The target is a DUF4136 domain-containing protein from Gammaproteobacteria.

Target sequence: MITRYHLTALISGLTLLLSVPVNSQVFPRGNGLSLSGVNQFDLYVQLSDWQDINADQTEFRRQALEALATRLASVGITRRSASRDYLLCNVRATQSNGLVAYTTTPEYWNLRSTDVHTLLWQNEAIAIVDQAEFSTELVASACADHIMAEWSKWNPAT

Starting minibinder: MSDDSEFDLLEIRLESKSGKILNIKWEDGLLEYDGKVYRIENYDSALSFGLKKALNFVSKNGDVKLFYRRRAPGDEDSVSSIAYVVKR

This is the structural model for those sequences.
Amino acid sequence: MITRYHLTALISGLTLLLSVPVNSQVFPRGNGLSLSGVNQFDLYVQLSDWQDINADQTEFRRQALEALATRLASVGITRRSASRDYLLCNVRATQSNGLVAYTTTPEYWNLRSTDVHTLLWQNEAIAIVDQAEFSTELVASACADHIMAEWSKWNPAT
Amino acid sequence: MSDDSEFDLLEIRLESKSGKILNIKWEDGLLEYDGKVYRIENYDSALSFGLKKALNFVSKNGDVKLFYRRRAPGDEDSVSSIAYVVKR
């Protein structure tokens, strides 16, 4: 443990110096290459860690999904049931002292066969807001904005 | 254990207007917080721990700048910086 800790720190420190300063890149895992020429896919919302939030999970998920679909539709991306490709918006949230801390993790997946799902692209944002500002629209916007930014990279207007 | 689907590093840093700092770093199954080290085996648990501590920090100290970063095994380091002002 101590030996591993020291070696890890030295190697990680050197790696971080070489990697982080040179590669100040936008940080998703994977890329949205598969979004090129795509204007429809399925949508899901999942609430993975819902601690002390004063809102019904089933209704919040349903409303967030509706808001997500509406926001994507505004840029021409329509929800298609049974599509092989889908976006999963994963949400964690906890509330205390009138504040909500939450993450939104949009994940773009392809269903290659009956039981084989491949993660193609993933991003994540973290935020802390007043509980009065926490809403399905806030969550849906966070996920939609990330996927729309990636989609735009692979579907340029010019 | 050697699942490539999750991150192996998480760092969350908050700085209040008064200059107070919260720094949480999780790497290789170990989380450092407030001078203590905890064994936390996976990213989801480390993130949940970090979110709870960050929320307590903001509730006590008001508006913060928030920085986080994460890394997946075999990937380049990812850096996400989100600055949020929590209105008091």

Every structure and binding outcome here is computed, and none is measured.

## Trial 1: position 58

Should the binder carry V to L at position 58, its predicted affinity falls. V58, on the binder's first helix, rests against target L99 and I128, whereas the variant yields no reliable complex. Leucine is also hydrophobic, so its extra length may be the problem. The starting sequence remains the working design.

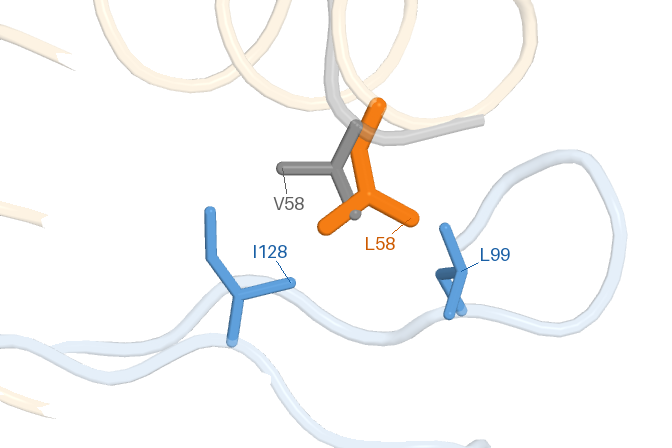
V to L at position 58, overlaid on the earlier pose beside target L99 and I128, with the old side chain gray, the new orange and target residues blue. Each close-up shows one of several predicted models, with close polar atoms joined by dashes; the text follows the consensus of the predictions, so the two can differ.

## Trial 2: positions 80 and 84

S to E at position 80 and Y to V at position 84 make the binder stick more tightly in the model. On the sixth strand, position 80 trades target F27 for a glancing contact with N123, while the compact V84 keeps target A127 and adds I126. The binder resettles, leaving target R29 and hydrogen-bonding to Q122 through its R70. Neither mutation can be credited alone, and both enter the working design.

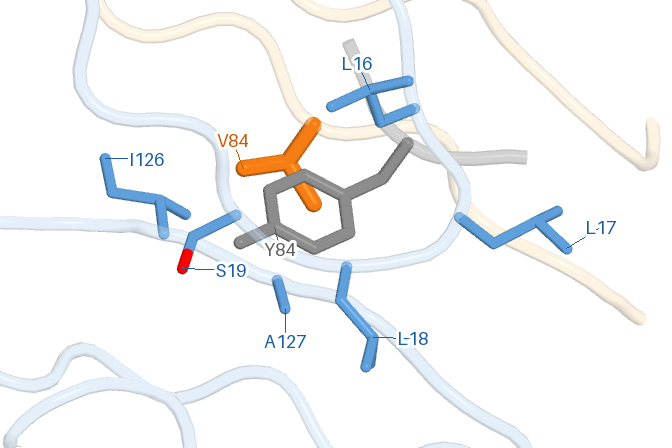
Y to V at position 84, with target L16 to S19, I126 and A127.

## Trial 3: position 82

The prediction for I to K at position 82 is affinity-neutral. This strand residue exchanges a nonpolar contact with target A125 for a hydrogen bond to N123 and contact with H146. Gain and loss may cancel, and the working design keeps isoleucine.

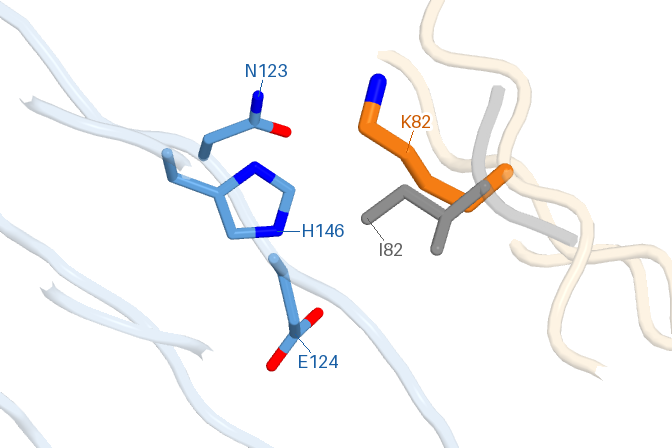
I to K at position 82, with target N123, E124 and H146.

## Trial 4: positions 59 and 78

With S to V at position 59 and S to L at position 78, the binder is predicted to perform far better than the working design. On the helix, S59 only grazes target N97 and L99, while valine sits against N97. Strand position 78 has no stable contact either way. Binder L51 also gains target T94 and Y102, suggesting a better-seated helix, though the mutations' shares are unknown. Both are kept.

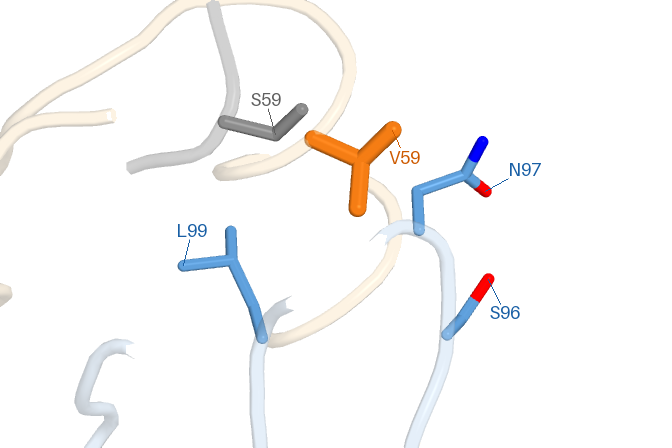
S to V at position 59, with target S96, N97 and L99.

## Trial 5: positions 55 and 88

Given L to F at position 55 and R to E at position 88, predicted affinity drops sharply, and no dependable complex emerges. Helix residue L55 lies across target T94, Q95, S96, L99 and A101, where a rigid ring may not fit. Terminal R88 only brushes target D130, but glutamate could repel it. Either could be responsible, and both are discarded.

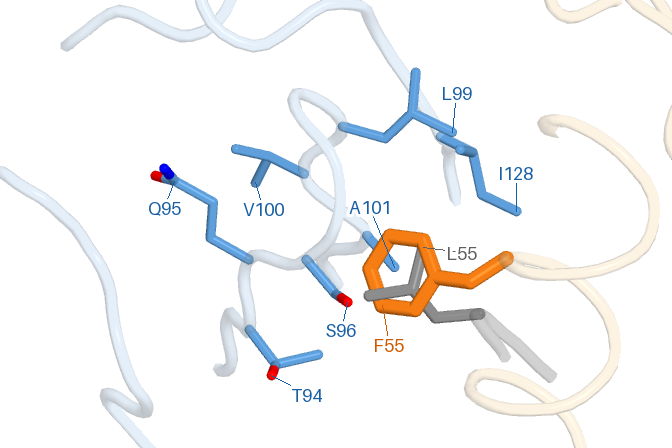
L to F at position 55, with target T94 to S96, L99 to A101 and I128.

## Trial 6: positions 70 and 76

Put simply, R to L at position 70 with E to Q at position 76 loosens predicted binding. R70, on the fifth strand, hydrogen-bonds to target Q122 and forms a salt bridge with E124. Leucine still touches E124 but can make neither bond. Loop position 76, previously unengaged, reaches target F27, while the helix loses contacts. Losing arginine is a plausible but unisolated cause, and the pair is dropped.

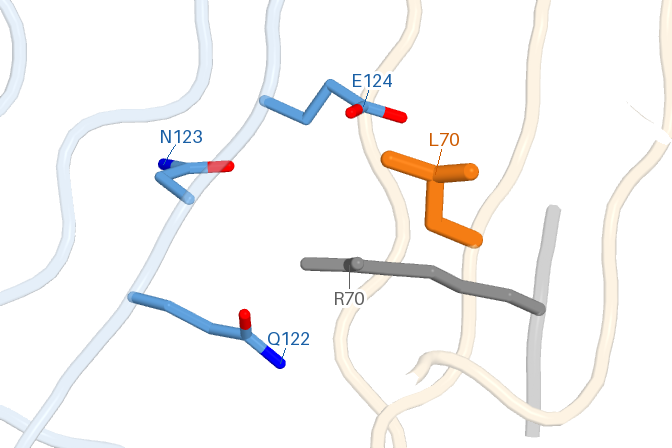
R to L at position 70, with target Q122, N123 and E124.

## Trial 7: position 43

Y to T at position 43 is predicted to be strongly affinity-reducing. From the helix, Y43 leans on target E124 and hydrogen-bonds to it. Threonine makes no lasting contact, and binder R70 loses its bond to target Q122. A hydroxyl on so short a side chain apparently cannot reach, so tyrosine stays.

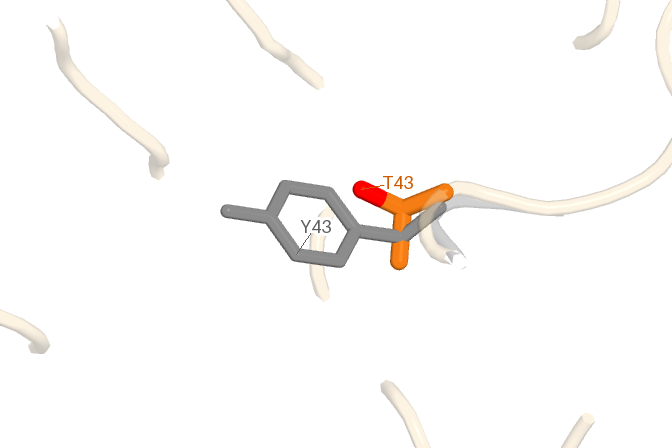
T replacing Y at position 43, with no target residue near enough to draw.

## Trial 8: positions 51 and 59

The form with N replacing both L at position 51 and V at position 59 performs far worse than the working design in the model. L51 spans target R92, T94, A101, Y102 and T103, and asparagine retains only T94 and A101. Position 59 still meets target N97. A new salt bridge from binder K52 to target D52 does not compensate. The helix face probably needs nonpolar side chains, and neither mutation is kept.

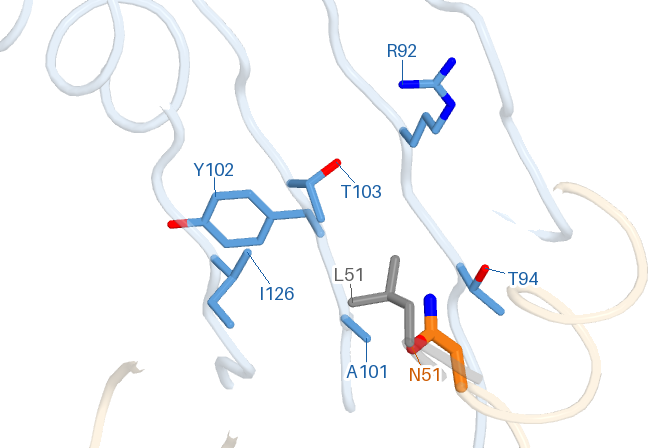
L to N at position 51, with target R92, T94, A101 to T103 and I126.

## Trial 9: position 55

Should the binder carry L to Q at position 55, its computed affinity falls steeply. Glutamine hydrogen-bonds to the backbone of target T94 and keeps A101, but gives up Q95, S96 and L99. The bond seems a poor exchange for leucine's broad nonpolar fit, and L55 remains.

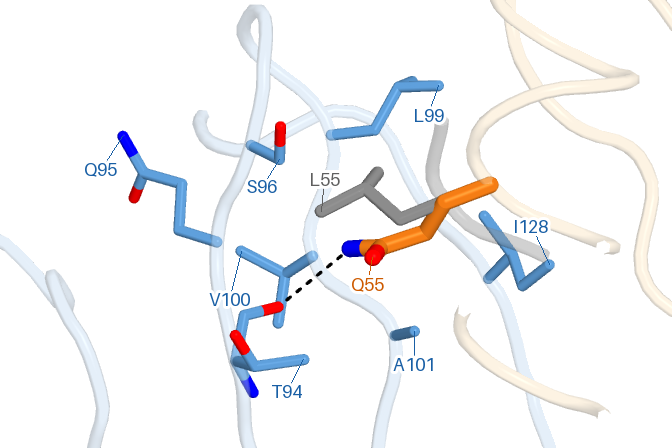
L to Q at position 55, with target T94 to S96, L99 to A101 and I128.

## Trial 10: position 70

R to K at position 70 makes the binder stick less tightly in the model. Lysine preserves the hydrogen bond to target Q122 and the salt bridge to E124, but no longer lies against E124. Taken with the leucine variant, this suggests that arginine's broad, flat head usefully combines polar bonding with surface contact. R70 stays.

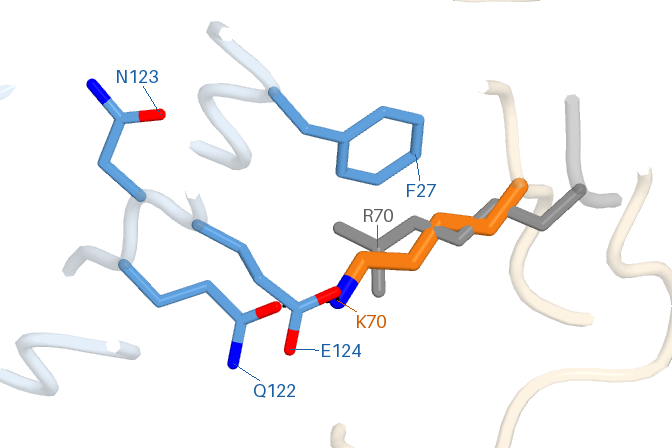
R to K at position 70, with target F27 and Q122 to E124.

## Trial 11: position 6

The prediction for E to L at position 6 is affinity-enhancing. In the binder's N-terminal loop, E6 touches target F27. Leucine instead nestles against L119, W121 and Q122, with its backbone hydrogen-bonded to Q122. Binder S5 also bonds to Q122, and F7 gains target E124. Covering this largely hydrophobic patch apparently outweighs R70's loss of its Q122 bond and E124 salt bridge. L6 joins the working design.

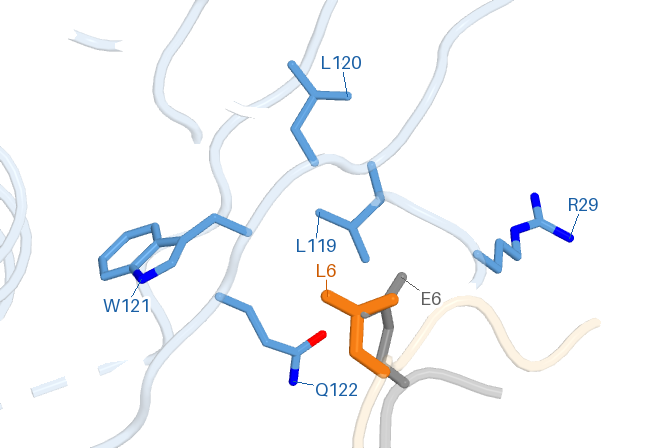
E to L at position 6, with target R29 and L119 to Q122.

## Trial 12: positions 77 and 81

With D to N at position 77 and S to E at position 81, predicted performance is worse than the working design's. Loop position 77 stays off the target, and strand position 81 goes from no stable contact to skimming target Q25, F27 and E124. Binder V84 and V86 lose target I128 and L99, respectively. Both mutations are set aside.

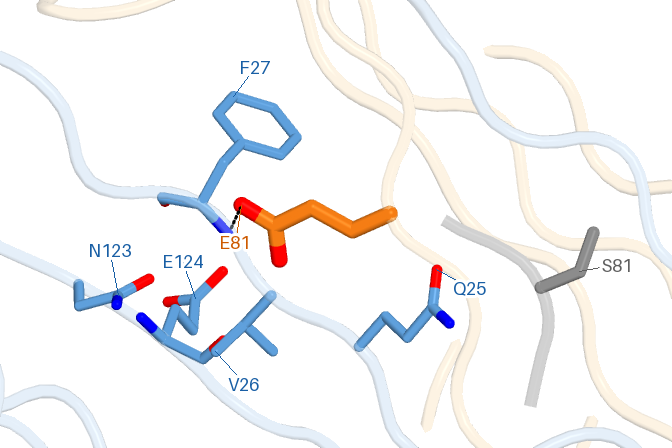
S to E at position 81, with target Q25 to F27, N123 and E124.

## Trial 13: position 77

If the binder carries only D to N at position 77, predicted affinity again falls. The same V84 and V86 contacts vanish, so this mutation could account for the previous result. Neither residue at 77 holds the target, so direct contacts do not explain the effect. D77 stays.

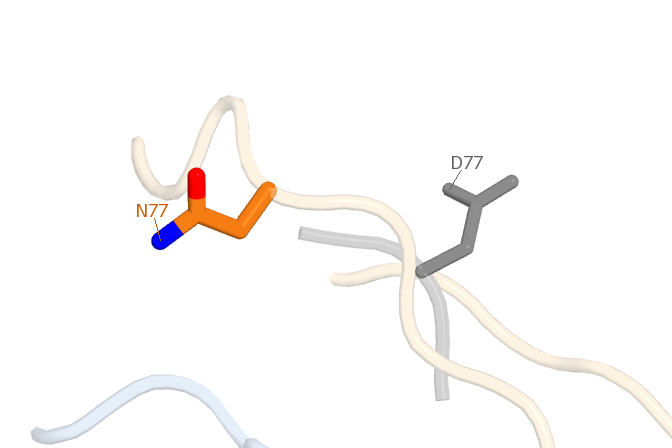
D to N at position 77, with no target residue near enough to draw.

## Trial 14: position 68

Put simply, Y to F at position 68 greatly weakens predicted binding. Y68, on the fifth strand, lies over target E124, A125 and I126 and hydrogen-bonds to E124. Removing just its hydroxyl leaves no trustworthy complex, suggesting that this bond helps anchor the binder. Tyrosine is retained.

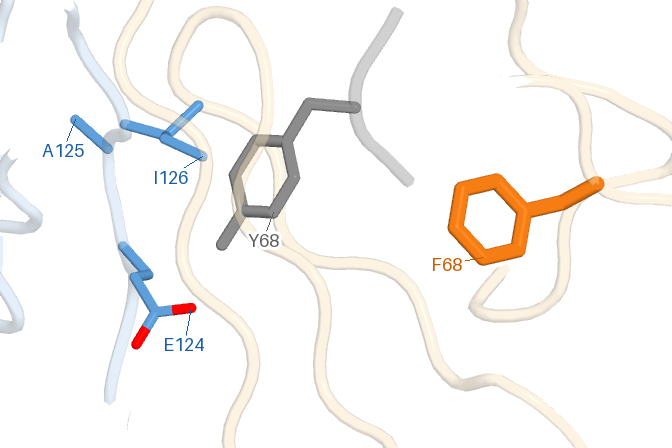
Y to F at position 68, overlaid on the earlier pose beside target E124, A125 and I126.

## Trial 15: positions 78 and 79

L to F at position 78 with V to L at position 79 is predicted to be affinity-reducing. Strand position 78 swaps a faint contact with target N123 for faint ones with S24 and Q25. Position 79, previously free, gains a backbone hydrogen bond to Q25, while binder V86 loses target L99. The bulkier pair may tilt the strand, and it is not adopted.

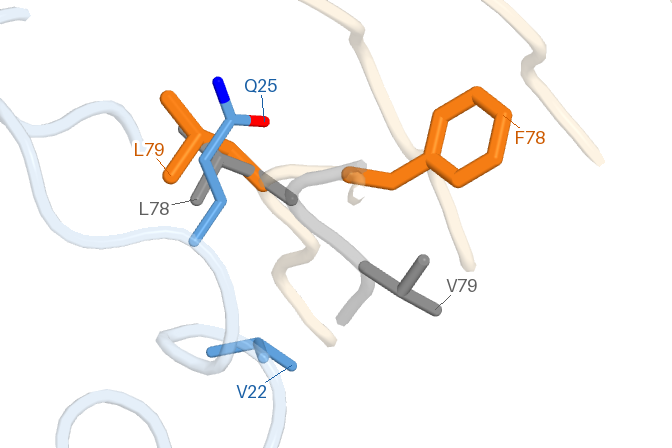
L to F at position 78 and V to L at position 79, with target V22 and Q25.

## Trial 16: position 6

The form with L to M at position 6 performs worse than the working design in the model. Methionine leaves target L119, W121 and Q122 for F27 and P28, and binder S5 loses its bond to Q122. R70 regains its earlier bonds without rescuing the result. Since glutamate also misses the patch, leucine's branched shape may matter as well as its hydrophobicity. L6 stays.

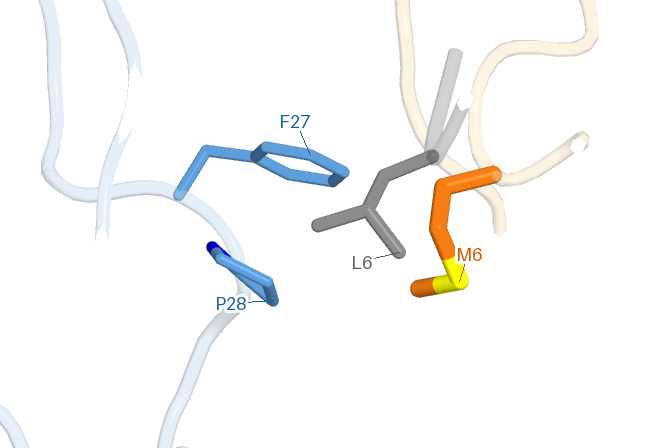
L to M at position 6, with target F27 and P28.

## Trial 17: positions 12 and 44

Given I to T at position 12 and D to S at position 44, predicted affinity falls sharply, with no credible complex. Helix residue D44 forms a salt bridge with target R92 that serine cannot replace. I12, on the first strand, scarcely meets target I126 but may support the binder's fold. The causes cannot be separated, and both mutations are dropped.

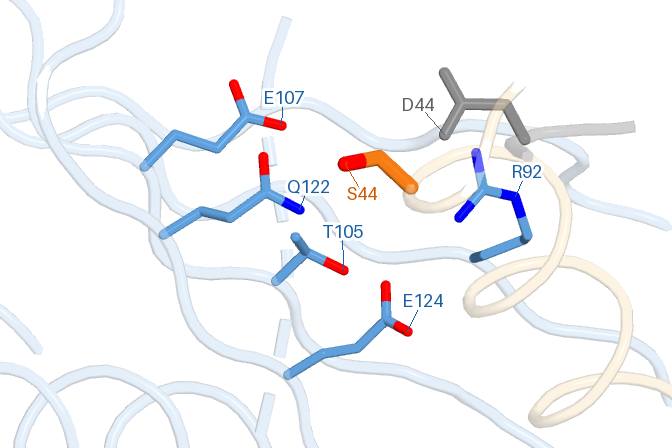
D to S at position 44, overlaid on the earlier pose beside target R92, T105, E107, Q122 and E124.

## Trial 18: position 51

L to F at position 51 makes the binder stick far less tightly in the model. The ring keeps target T94, A101, Y102 and I126 but loses R92 and T103, and binder L55 and V59 slip from target T94 and S96. A salt bridge from binder D75 to target R29 does not make up for this. Alongside the asparagine variant, this suggests that the site needs both leucine's size and its nonpolar character. L51 stays.

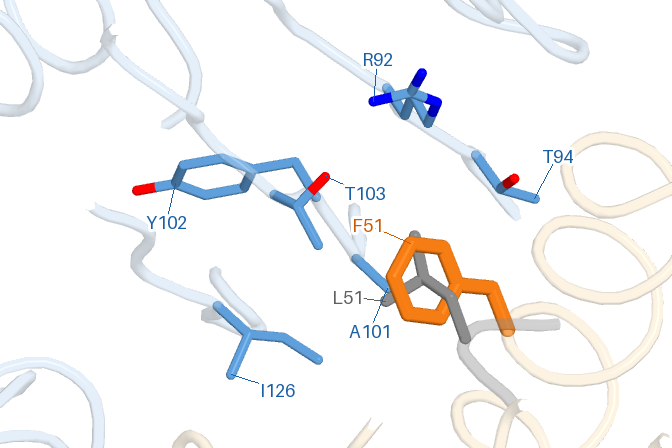
L to F at position 51, with target R92, T94, A101 to T103 and I126.

## The resulting design

The best design comes from trial 11 and carries L6, V59, L78, E80 and V84. It is predicted to bind far better than the start, with a confidently modelled interface.

Its sequence: MSDDSLFDLLEIRLESKSGKILNIKWEDGLLEYDGKVYRIENYDSALSFGLKKALNFVVKNGDVKLFYRRRAPGDEDLVESIAVVVKR

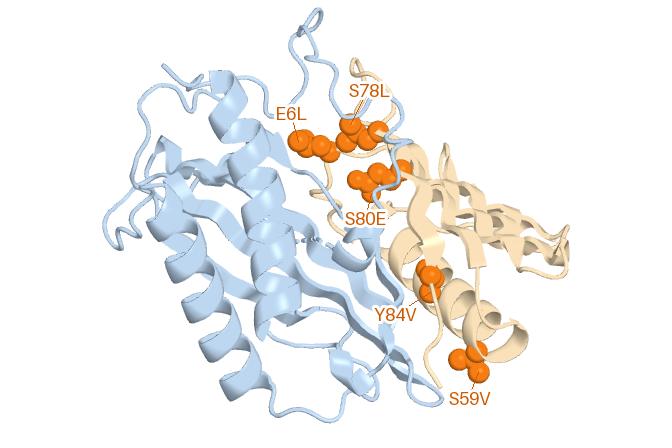
The whole complex, with the target pale blue, the binder pale orange and side chains that differ from the start as orange spheres.

The predictions favor a helix with closely fitted aliphatic side chains: L51 and L55 over the target strands around T94 and A101, V58 against target L99 and I128, and V59 by target S96 and N97. Larger or polar replacements fare poorly, though some are tested only in pairs.

Around that face, they favor the hydroxyl-bearing rings of binder Y43 and Y68 at target E124, with arginine at binder position 70 nearby. Binder L6 suits the target's L119 and W121 patch, and an acid at binder position 44 probably suits target R92.

The changes to avoid, by these predictions, are trading broad nonpolar contact for an isolated polar bond and assuming that similar residues are interchangeable. Even binder D77, which has no stable contact with the target, is best left as it is.